# Tuning a nanobody against Cas2

The starting design is a 125-residue nanobody with no well-defined position on its target, the CRISPR-associated endoribonuclease Cas2 from Haliscomenobacteraceae. All structures and binding changes described here come from a computational model, not from observation.

Target sequence: MHLISYDIQDDALRLQLAKLLIQFGLHRIQYSVFMGRLKASRLPKLQKALQSLQAGKRWHSEDSIMLLPLHQYSEDNLEFIGPLPDRWLEITEKIHTLIL

Starting nanobody: QVQLVESGGGSVQAGGSLRLSCAASGKIDDVFSVGWFRQAPGKEREGVAALIVIADMTYYADSVKGRFTVSLDNAKNTVYLQMNSLKPEDTALYYCAALNYFTADPLDPSDYDYWGQGTQVTVSA

Computed backbone of the complex, before any changes:
């Protein structure tokens, strides 16, 4: 499972990045945070696409993208405080991951 | 470097169909985006359809949605534009273009670095 978080100034680039992540099968869990499982064959393609955003005209010097592979311990102990994201149980492969 | 050669243009009556081809000299799957653009006399070049190759995502101008389809034949290193239900307003010089990075707007011609020489499409009333 991977978590992707970004801080992108340009609205058009931010929207297009979100579309790219959805196309790769990731789920939005917060405004600029996506999470999901990536097949080993698809991960290099996504990484190449994300790395190439810096070459674009709309990239600002303070923009960033974080890609974090989640270890099994982190997946099993993930907690969400507040309203659960849509499809949380499907994303985490659990019926009820969080009671609070 | 990518070199692009368009073909398949011609004259057709309104309601007819044409298929444009864009043959690339390099491996097309190393290209991030391929787009089709058109320029009518006296007008600026405009985006028609685009494919983000690495993510298999397609984009269409509102004026062509439902009539045009962009596709890739990776074995032939060729991108196609299927144009159906053609209108006189579709008359233009059609270009294919490519670029080696992810773009925020795949239909913006100013983002593209590699261009073909164009193929003429003429639609009679």

Residues are numbered sequentially along each chain, not by an antibody scheme. Mutations are always in the nanobody, and each mutant is built on and compared with the current lead, initially the starting design.

## 1. I54L/F102Y/A104Y

What happens with I54L in CDR2 and two new tyrosines in CDR3, F102Y/A104Y?

Prediction: The mutant is predicted to bind worse. Neither it nor the starting design has a reliable placement, so contacts cannot explain the difference. The starting design remains the current lead.

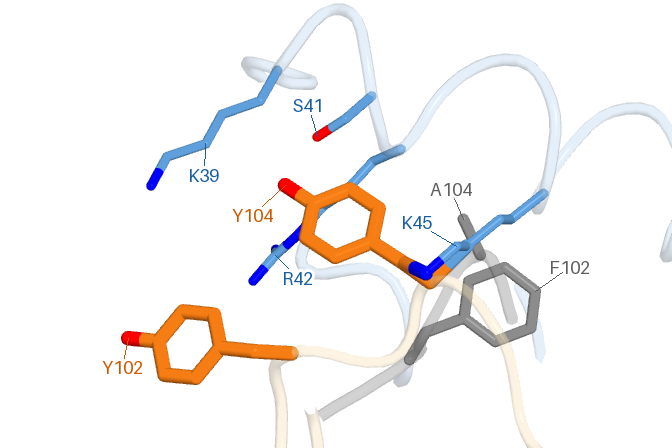
F102Y/A104Y near target K39, S41, R42 and K45, with the old binder overlaid on the new pose; old side chains are gray, new ones orange and target residues blue. Here and below, any dashes link polar atoms that lie close in one sampled model; a bond that most other predictions lack is treated as absent in the text.

## 2. T103A/D108E

How does CDR3 respond to T103A/D108E, which trims one side chain and lengthens another?

Prediction: Predicted affinity rises sharply, and this becomes the current lead. A defined pose appears, in which the backbone of A103 hydrogen-bonds to target Q16 and E108 grazes target R58. The smaller alanine may let the loop approach more closely, but neither mutation is tested alone.

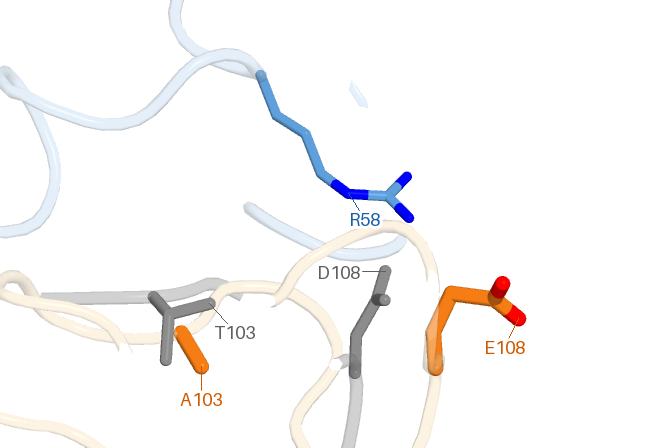
T103A/D108E, shown with target R58.

## 3. F102I

What does F102I do by exchanging an aromatic ring in CDR3 for a branched aliphatic group?

Prediction: The mutant is expected to be a stronger binder and takes over as the current lead. Like phenylalanine, I102 rests against target Q16, L20, S52 and L53 and hydrogen-bonds to S52 through its backbone. It also reaches target A49, suggesting a better fit between the helices.

Elsewhere, binder D29 gains a salt bridge to target K48, and binder V31 meets target S52. Binder D105 loses its bridge to target R58, while binder Y59 and P106 stop packing against target Q16.

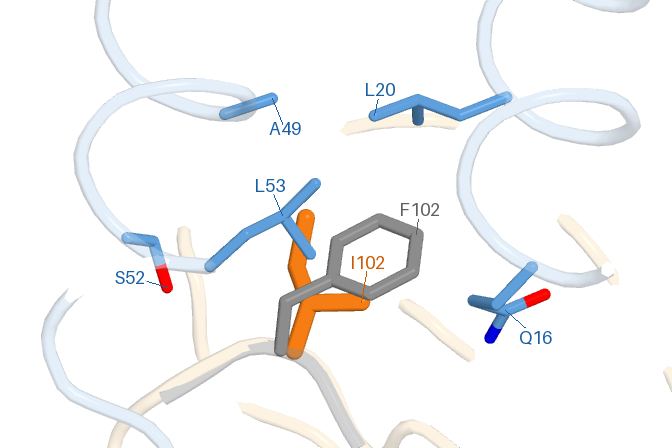
F102I among target Q16, L20, A49, S52 and L53.

## 4. I54K/Y59W/Y101T

What follows from I54K/Y59W in CDR2 together with Y101T in CDR3?

Prediction: Predicted affinity falls steeply, so the current lead stays. I54 lay against target K45, K48 and A49, whereas K54 only brushes target F24, perhaps repelled by those lysines. W59 replaces a hydrogen bond to target Q16 with packing. T101 gains hydrogen bonds to target S52 and L53 but loses the tyrosine's contact with target G56. The binder's D29 bridge to target K48 also goes, and no single mutation can be blamed.

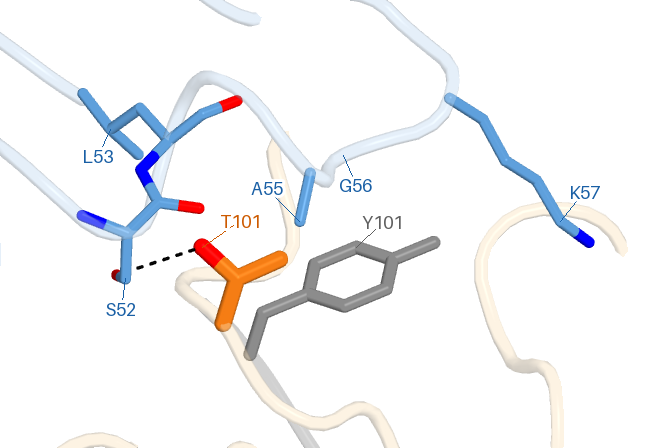
Y101T beside target S52, L53, A55, G56 and K57.

## 5. A55M/Y101D

How does the nanobody fare with A55M/Y101D, a longer side chain in CDR2 and an acid in CDR3?

Prediction: It is predicted to bind much worse, and both mutations are dropped. M55 keeps the backbone hydrogen bond to target Q23 and adds packing against target L20. D101 hydrogen-bonds to target S52 but no longer covers S52 and G56 as the ring did, a plausible cost. Binder I54 also loses contact with target A49, and binder D56 its backbone bond to target Q23.

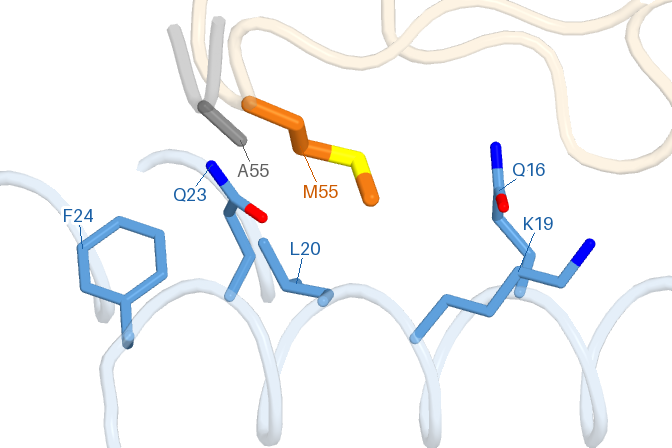
A55M near target Q16, K19, L20, Q23 and F24.

## 6. A55I/M57L/I102N

What comes of A55I/M57L in CDR2 combined with I102N in CDR3?

Prediction: The combination is predicted to be highly damaging, leaving the current lead in place. No dependable pose remains. Previously, binder A55 bonded to target Q23, M57 lay across target K19, L20 and Q23, and I102 touched target L20 and L53. Polar asparagine probably suits those leucines poorly, though the CDR2 mutations may contribute.

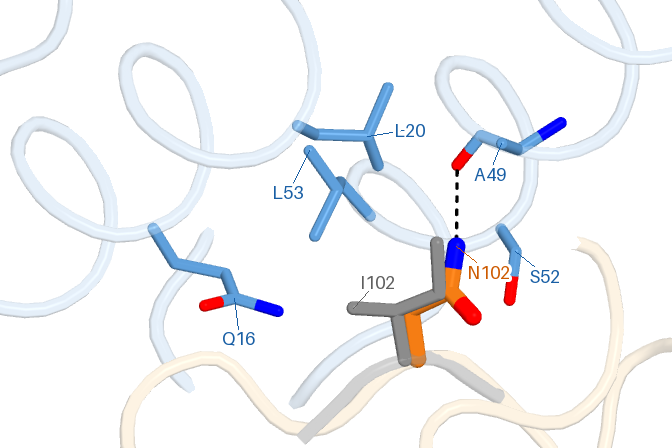
I102N with target Q16, L20, A49, S52 and L53.

## 7. I54F/M57W/Y101D

What is the effect of I54F/M57W/Y101D, which adds rings to CDR2 and removes one from CDR3?

Prediction: A much weaker binder is expected, and it is set aside. The model cannot place it with confidence. Rigid rings may crowd the helical surfaces that I54 and M57 covered, while D101 again removes the tyrosine from target S52 and G56.

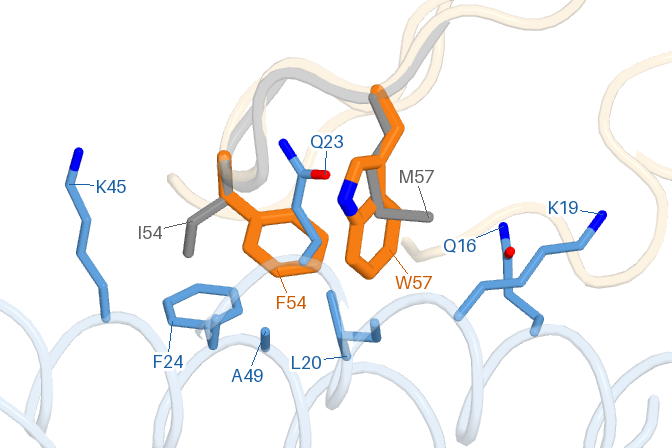
I54F/M57W overlaid on the earlier pose, near target K19, L20, Q23, F24, K45 and A49.

## 8. D30E

What does D30E change by lengthening an acidic side chain in CDR1?

Prediction: The mutation is predicted to be tolerated, with essentially no change, so the current lead is kept. Either acid packs against target K48 and forms a salt bridge with it, presumably because the flexible lysine accommodates both lengths. Binder D56 loses its backbone bond to target Q23 with little apparent cost.

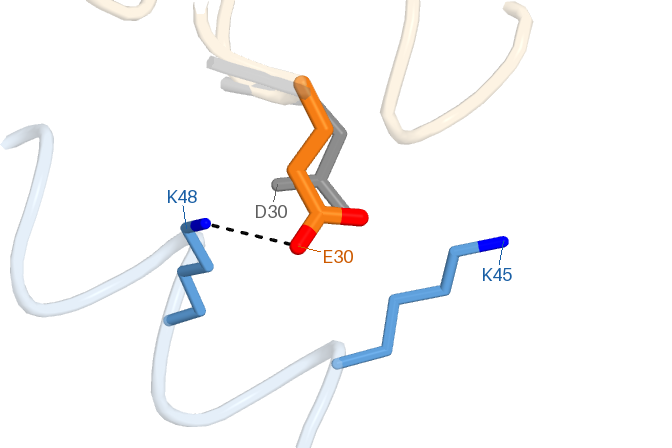
D30E beside target K45 and K48.

## 9. P106Y

How does P106Y, proline to tyrosine in CDR3, affect the design?

Prediction: Predicted affinity decreases greatly, and the proline stays. P106 makes only glancing contact with target Q16, yet the mutant has no settled pose. Proline restricts the backbone, so it may be holding the loop in shape; alternatively, the tyrosine may not fit.

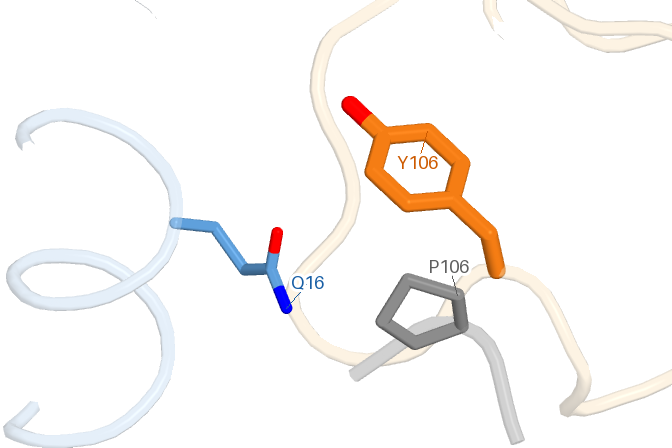
P106Y near target Q16.

## 10. Y101V/D111G

What happens when Y101V/D111G shrinks two CDR3 side chains?

Prediction: The mutant is predicted to bind far worse and is not kept. Its placement becomes uncertain. Valine lacks the broad ring that lay on target S52 and G56, and glycine cannot form D111's salt bridge to target R58. Either loss could matter.

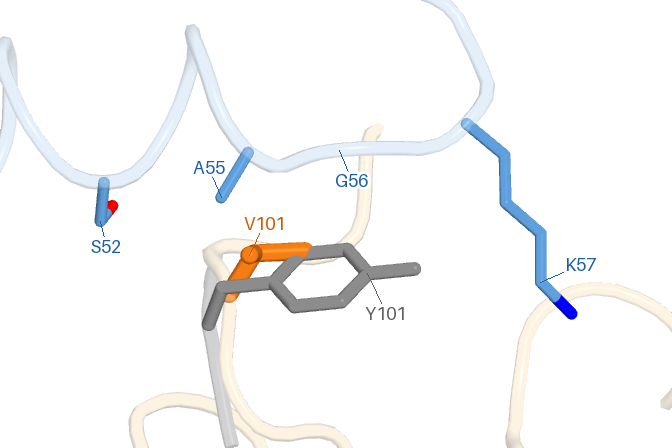
Y101V with target S52, A55, G56 and K57.

## 11. I102Y

How does tyrosine compare with isoleucine in the CDR3 mutation I102Y?

Prediction: Predicted affinity falls a long way, and I102 is retained. The mutant has no convincing pose. Phenylalanine did sit here in mutant 2, so ring size is probably only part of the problem. The added hydroxyl may be hard to accommodate near target L20 and L53.

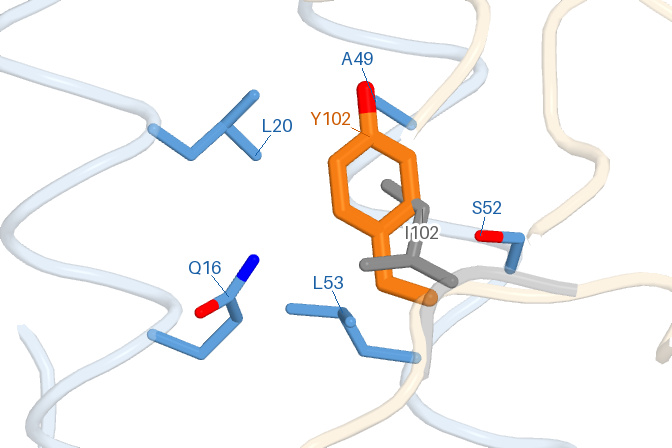
I102Y among target Q16, L20, A49, S52 and L53.

## 12. I102F/A103D/D111N

What results from I102F/A103D/D111N, which restores the original phenylalanine and relocates a negative charge within CDR3?

Prediction: The set is predicted to be severely damaging and is discarded. No clear binding mode is found. F102 alone would simply recreate mutant 2, which has one, so the other mutations are implicated. D103 may disturb the backbone's approach to target Q16, and neutral N111 cannot form a salt bridge with target R58.

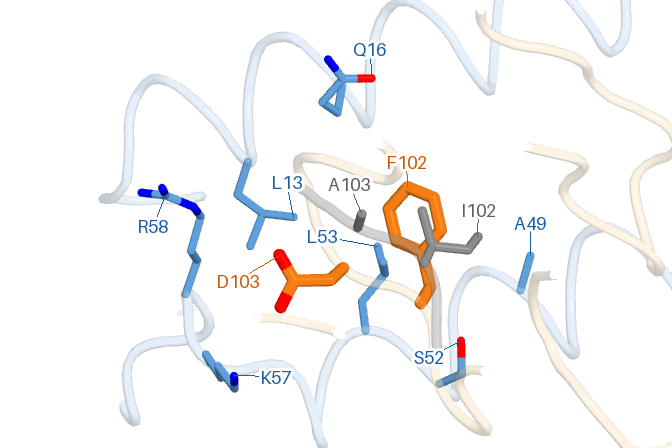
I102F/A103D near target L13, Q16, A49, S52, L53, K57 and R58.

## 13. I102Q

What does an amide side chain do in CDR3 with I102Q?

Prediction: This is expected to be a far weaker binder, so the current lead holds. Q102 keeps the backbone bond to target S52 and the contact with L53, and it hydrogen-bonds to the backbone of target A49. However, it stops packing against target Q16, L20, A49 and S52, and binder A103 loses its bond to target Q16. The new polar contact apparently cannot repay the lost nonpolar fit.

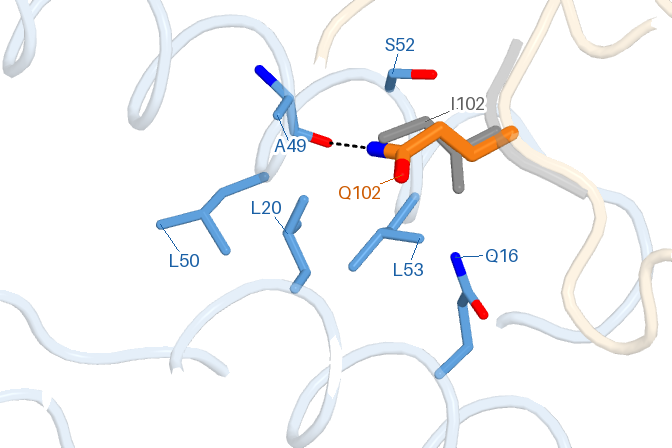
I102Q with target Q16, L20, A49, L50, S52 and L53.

## 14. D30E/I102V/D113G

What happens when D30E in CDR1 is joined by I102V/D113G in CDR3?

Prediction: Predicted affinity increases, and all three mutations enter the current lead. V102 still touches target A49 and L53 and keeps its backbone bond to S52, but no longer packs against target Q16, L20 or S52. The salt bridges from binder position 30 to target K48 and from 113 to target K57 disappear, though binder D111 now pairs with both K57 and R58 of the target.

The contacts do not readily explain the gain. D30E alone was neutral, which points tentatively to the CDR3 mutations without separating them.

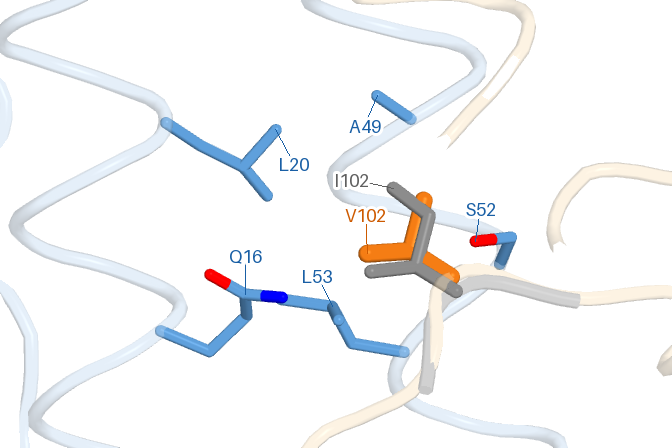
I102V among target Q16, L20, A49, S52 and L53.

## 15. A55N/D56L/A103V

How does the design respond to A55N/D56L in CDR2 plus A103V in CDR3?

Prediction: It is predicted to bind much worse, and the current lead is unchanged. The mutant lacks a trustworthy pose. Binder D56 only skimmed target Q23, but both alanines made backbone hydrogen bonds, A55 to target Q23 and A103 to target Q16. Binder A55 also touched target F24. Larger side chains may obstruct such close approaches.

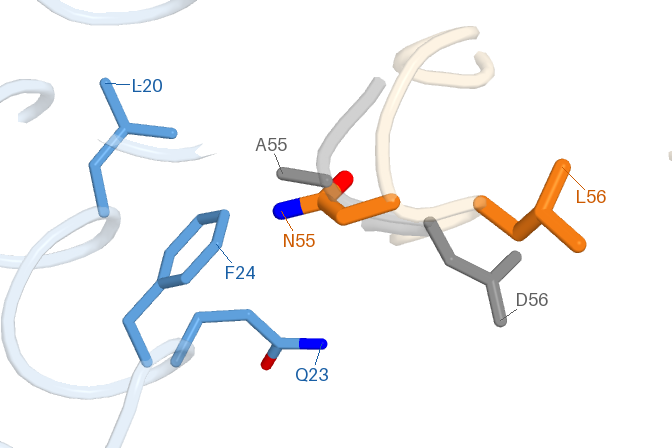
A55N/D56L overlaid on the earlier pose, beside target L20, Q23 and F24.

## 16. Y101L/A103S/E108Q

What do the three CDR3 mutations Y101L/A103S/E108Q do together?

Prediction: Predicted affinity decreases sharply, and none is adopted. The model finds no secure placement. Leucine may not reproduce Y101's flat contact with target S52, A55 and G56. Serine adds a hydroxyl beside the backbone bond to target Q16, and Q108 removes a charge near target R58. Their separate effects are unknown.

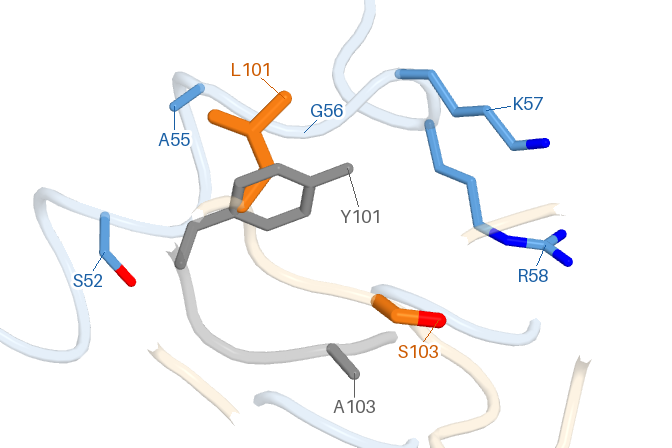
Y101L/A103S overlaid on the earlier pose, near target S52, A55, G56, K57 and R58.

## 17. V102L

How does V102L, one aliphatic CDR3 residue for another, turn out?

Prediction: The swap is predicted to be strongly damaging, so valine stays. L102 keeps target L53 and the backbone bond to S52, and reaches target Q16 and L20, but leaves A49. Despite some new CDR1 contacts, binder I54 loses target K48, and binder A104 and D111 lose their packing and salt bridge, respectively, with target R58. Valine and isoleucine branch at the first side-chain carbon; leucine branches farther out, which may shift the loop.

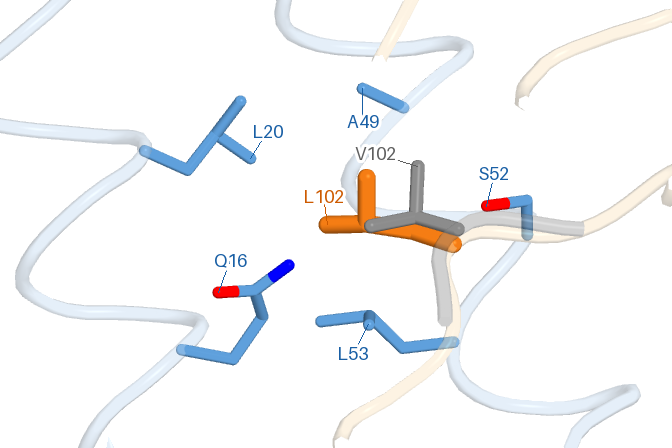
V102L with target Q16, L20, A49, S52 and L53.

## 18. D111Y

What happens when D111Y puts an aromatic ring in place of a CDR3 acid?

Prediction: The mutant is expected to be a much weaker binder and is not carried forward. It has no well-defined pose. D111 formed salt bridges with target K57 and R58, which uncharged, bulky tyrosine cannot do. This single mutation suggests that the acid helps anchor CDR3, in line with mutants 10 and 12.

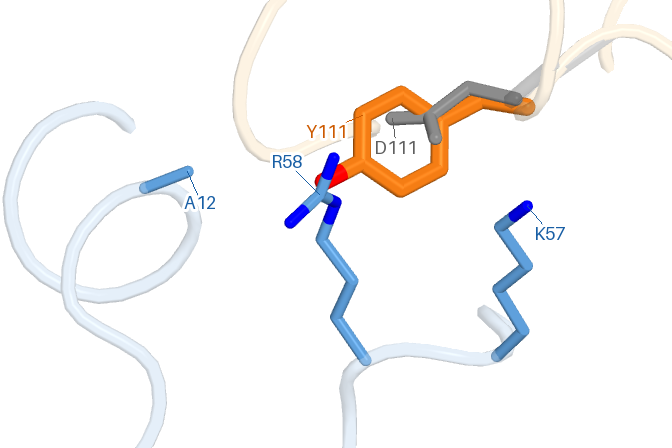
D111Y overlaid on the earlier pose, near target A12, K57 and R58.

## The resulting design

Mutant 14 is the best overall, differing from the start by D30E/F102V/T103A/D108E/D113G. It is predicted to bind far better than the starting design, with moderate confidence in the modelled interface.

Final nanobody: QVQLVESGGGSVQAGGSLRLSCAASGKIDEVFSVGWFRQAPGKEREGVAALIVIADMTYYADSVKGRFTVSLDNAKNTVYLQMNSLKPEDTALYYCAALNYVAADPLEPSDYGYWGQGTQVTVSA

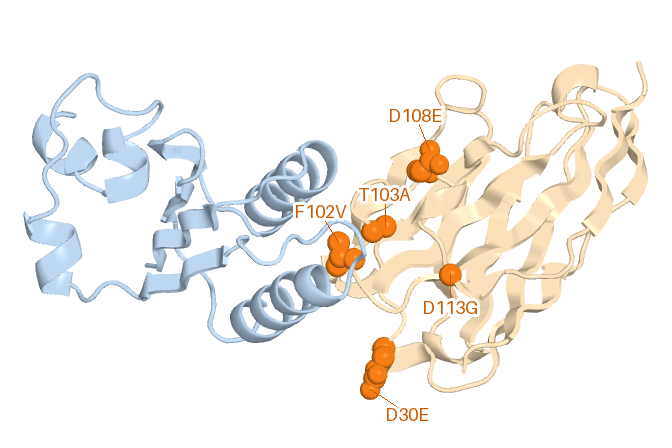
The whole final complex, with the target pale blue, the nanobody pale orange and side chains that differ from the start as orange spheres.

## What this target wants from a binder

The predictions favor a compact, nonpolar, beta-branched residue at binder position 102, valine or isoleucine, against target A49 and L53, with its backbone bonded to S52. They also favor aspartate at binder 111, facing target K57 and R58, and proline over tyrosine at 106.

Other preferences are less certain because they rest on combined mutations. In CDR3, the predictions favor Y101 lying across target S52, A55 and G56, and a small A103 with its backbone bonded to target Q16. Binder A104 also touches target L13 and R58, and the backbone of binder S110 bonds to target K57. In CDR2, the favored arrangement has I54 against target K45, K48 and A49, a small A55 at target Q23 and F24, flexible M57 across target K19, L20 and Q23, and Y59 hydrogen-bonded to target Q16.

On these predictions, avoid leucine, tyrosine or an amide at binder 102, and be wary of replacing Y101, removing the charge at 111 or adding bulk at 55 and 103. The salt bridges from binder positions 30 and 113 appear dispensable, and extra hydrogen bonds do not make up for lost packing in these mutants.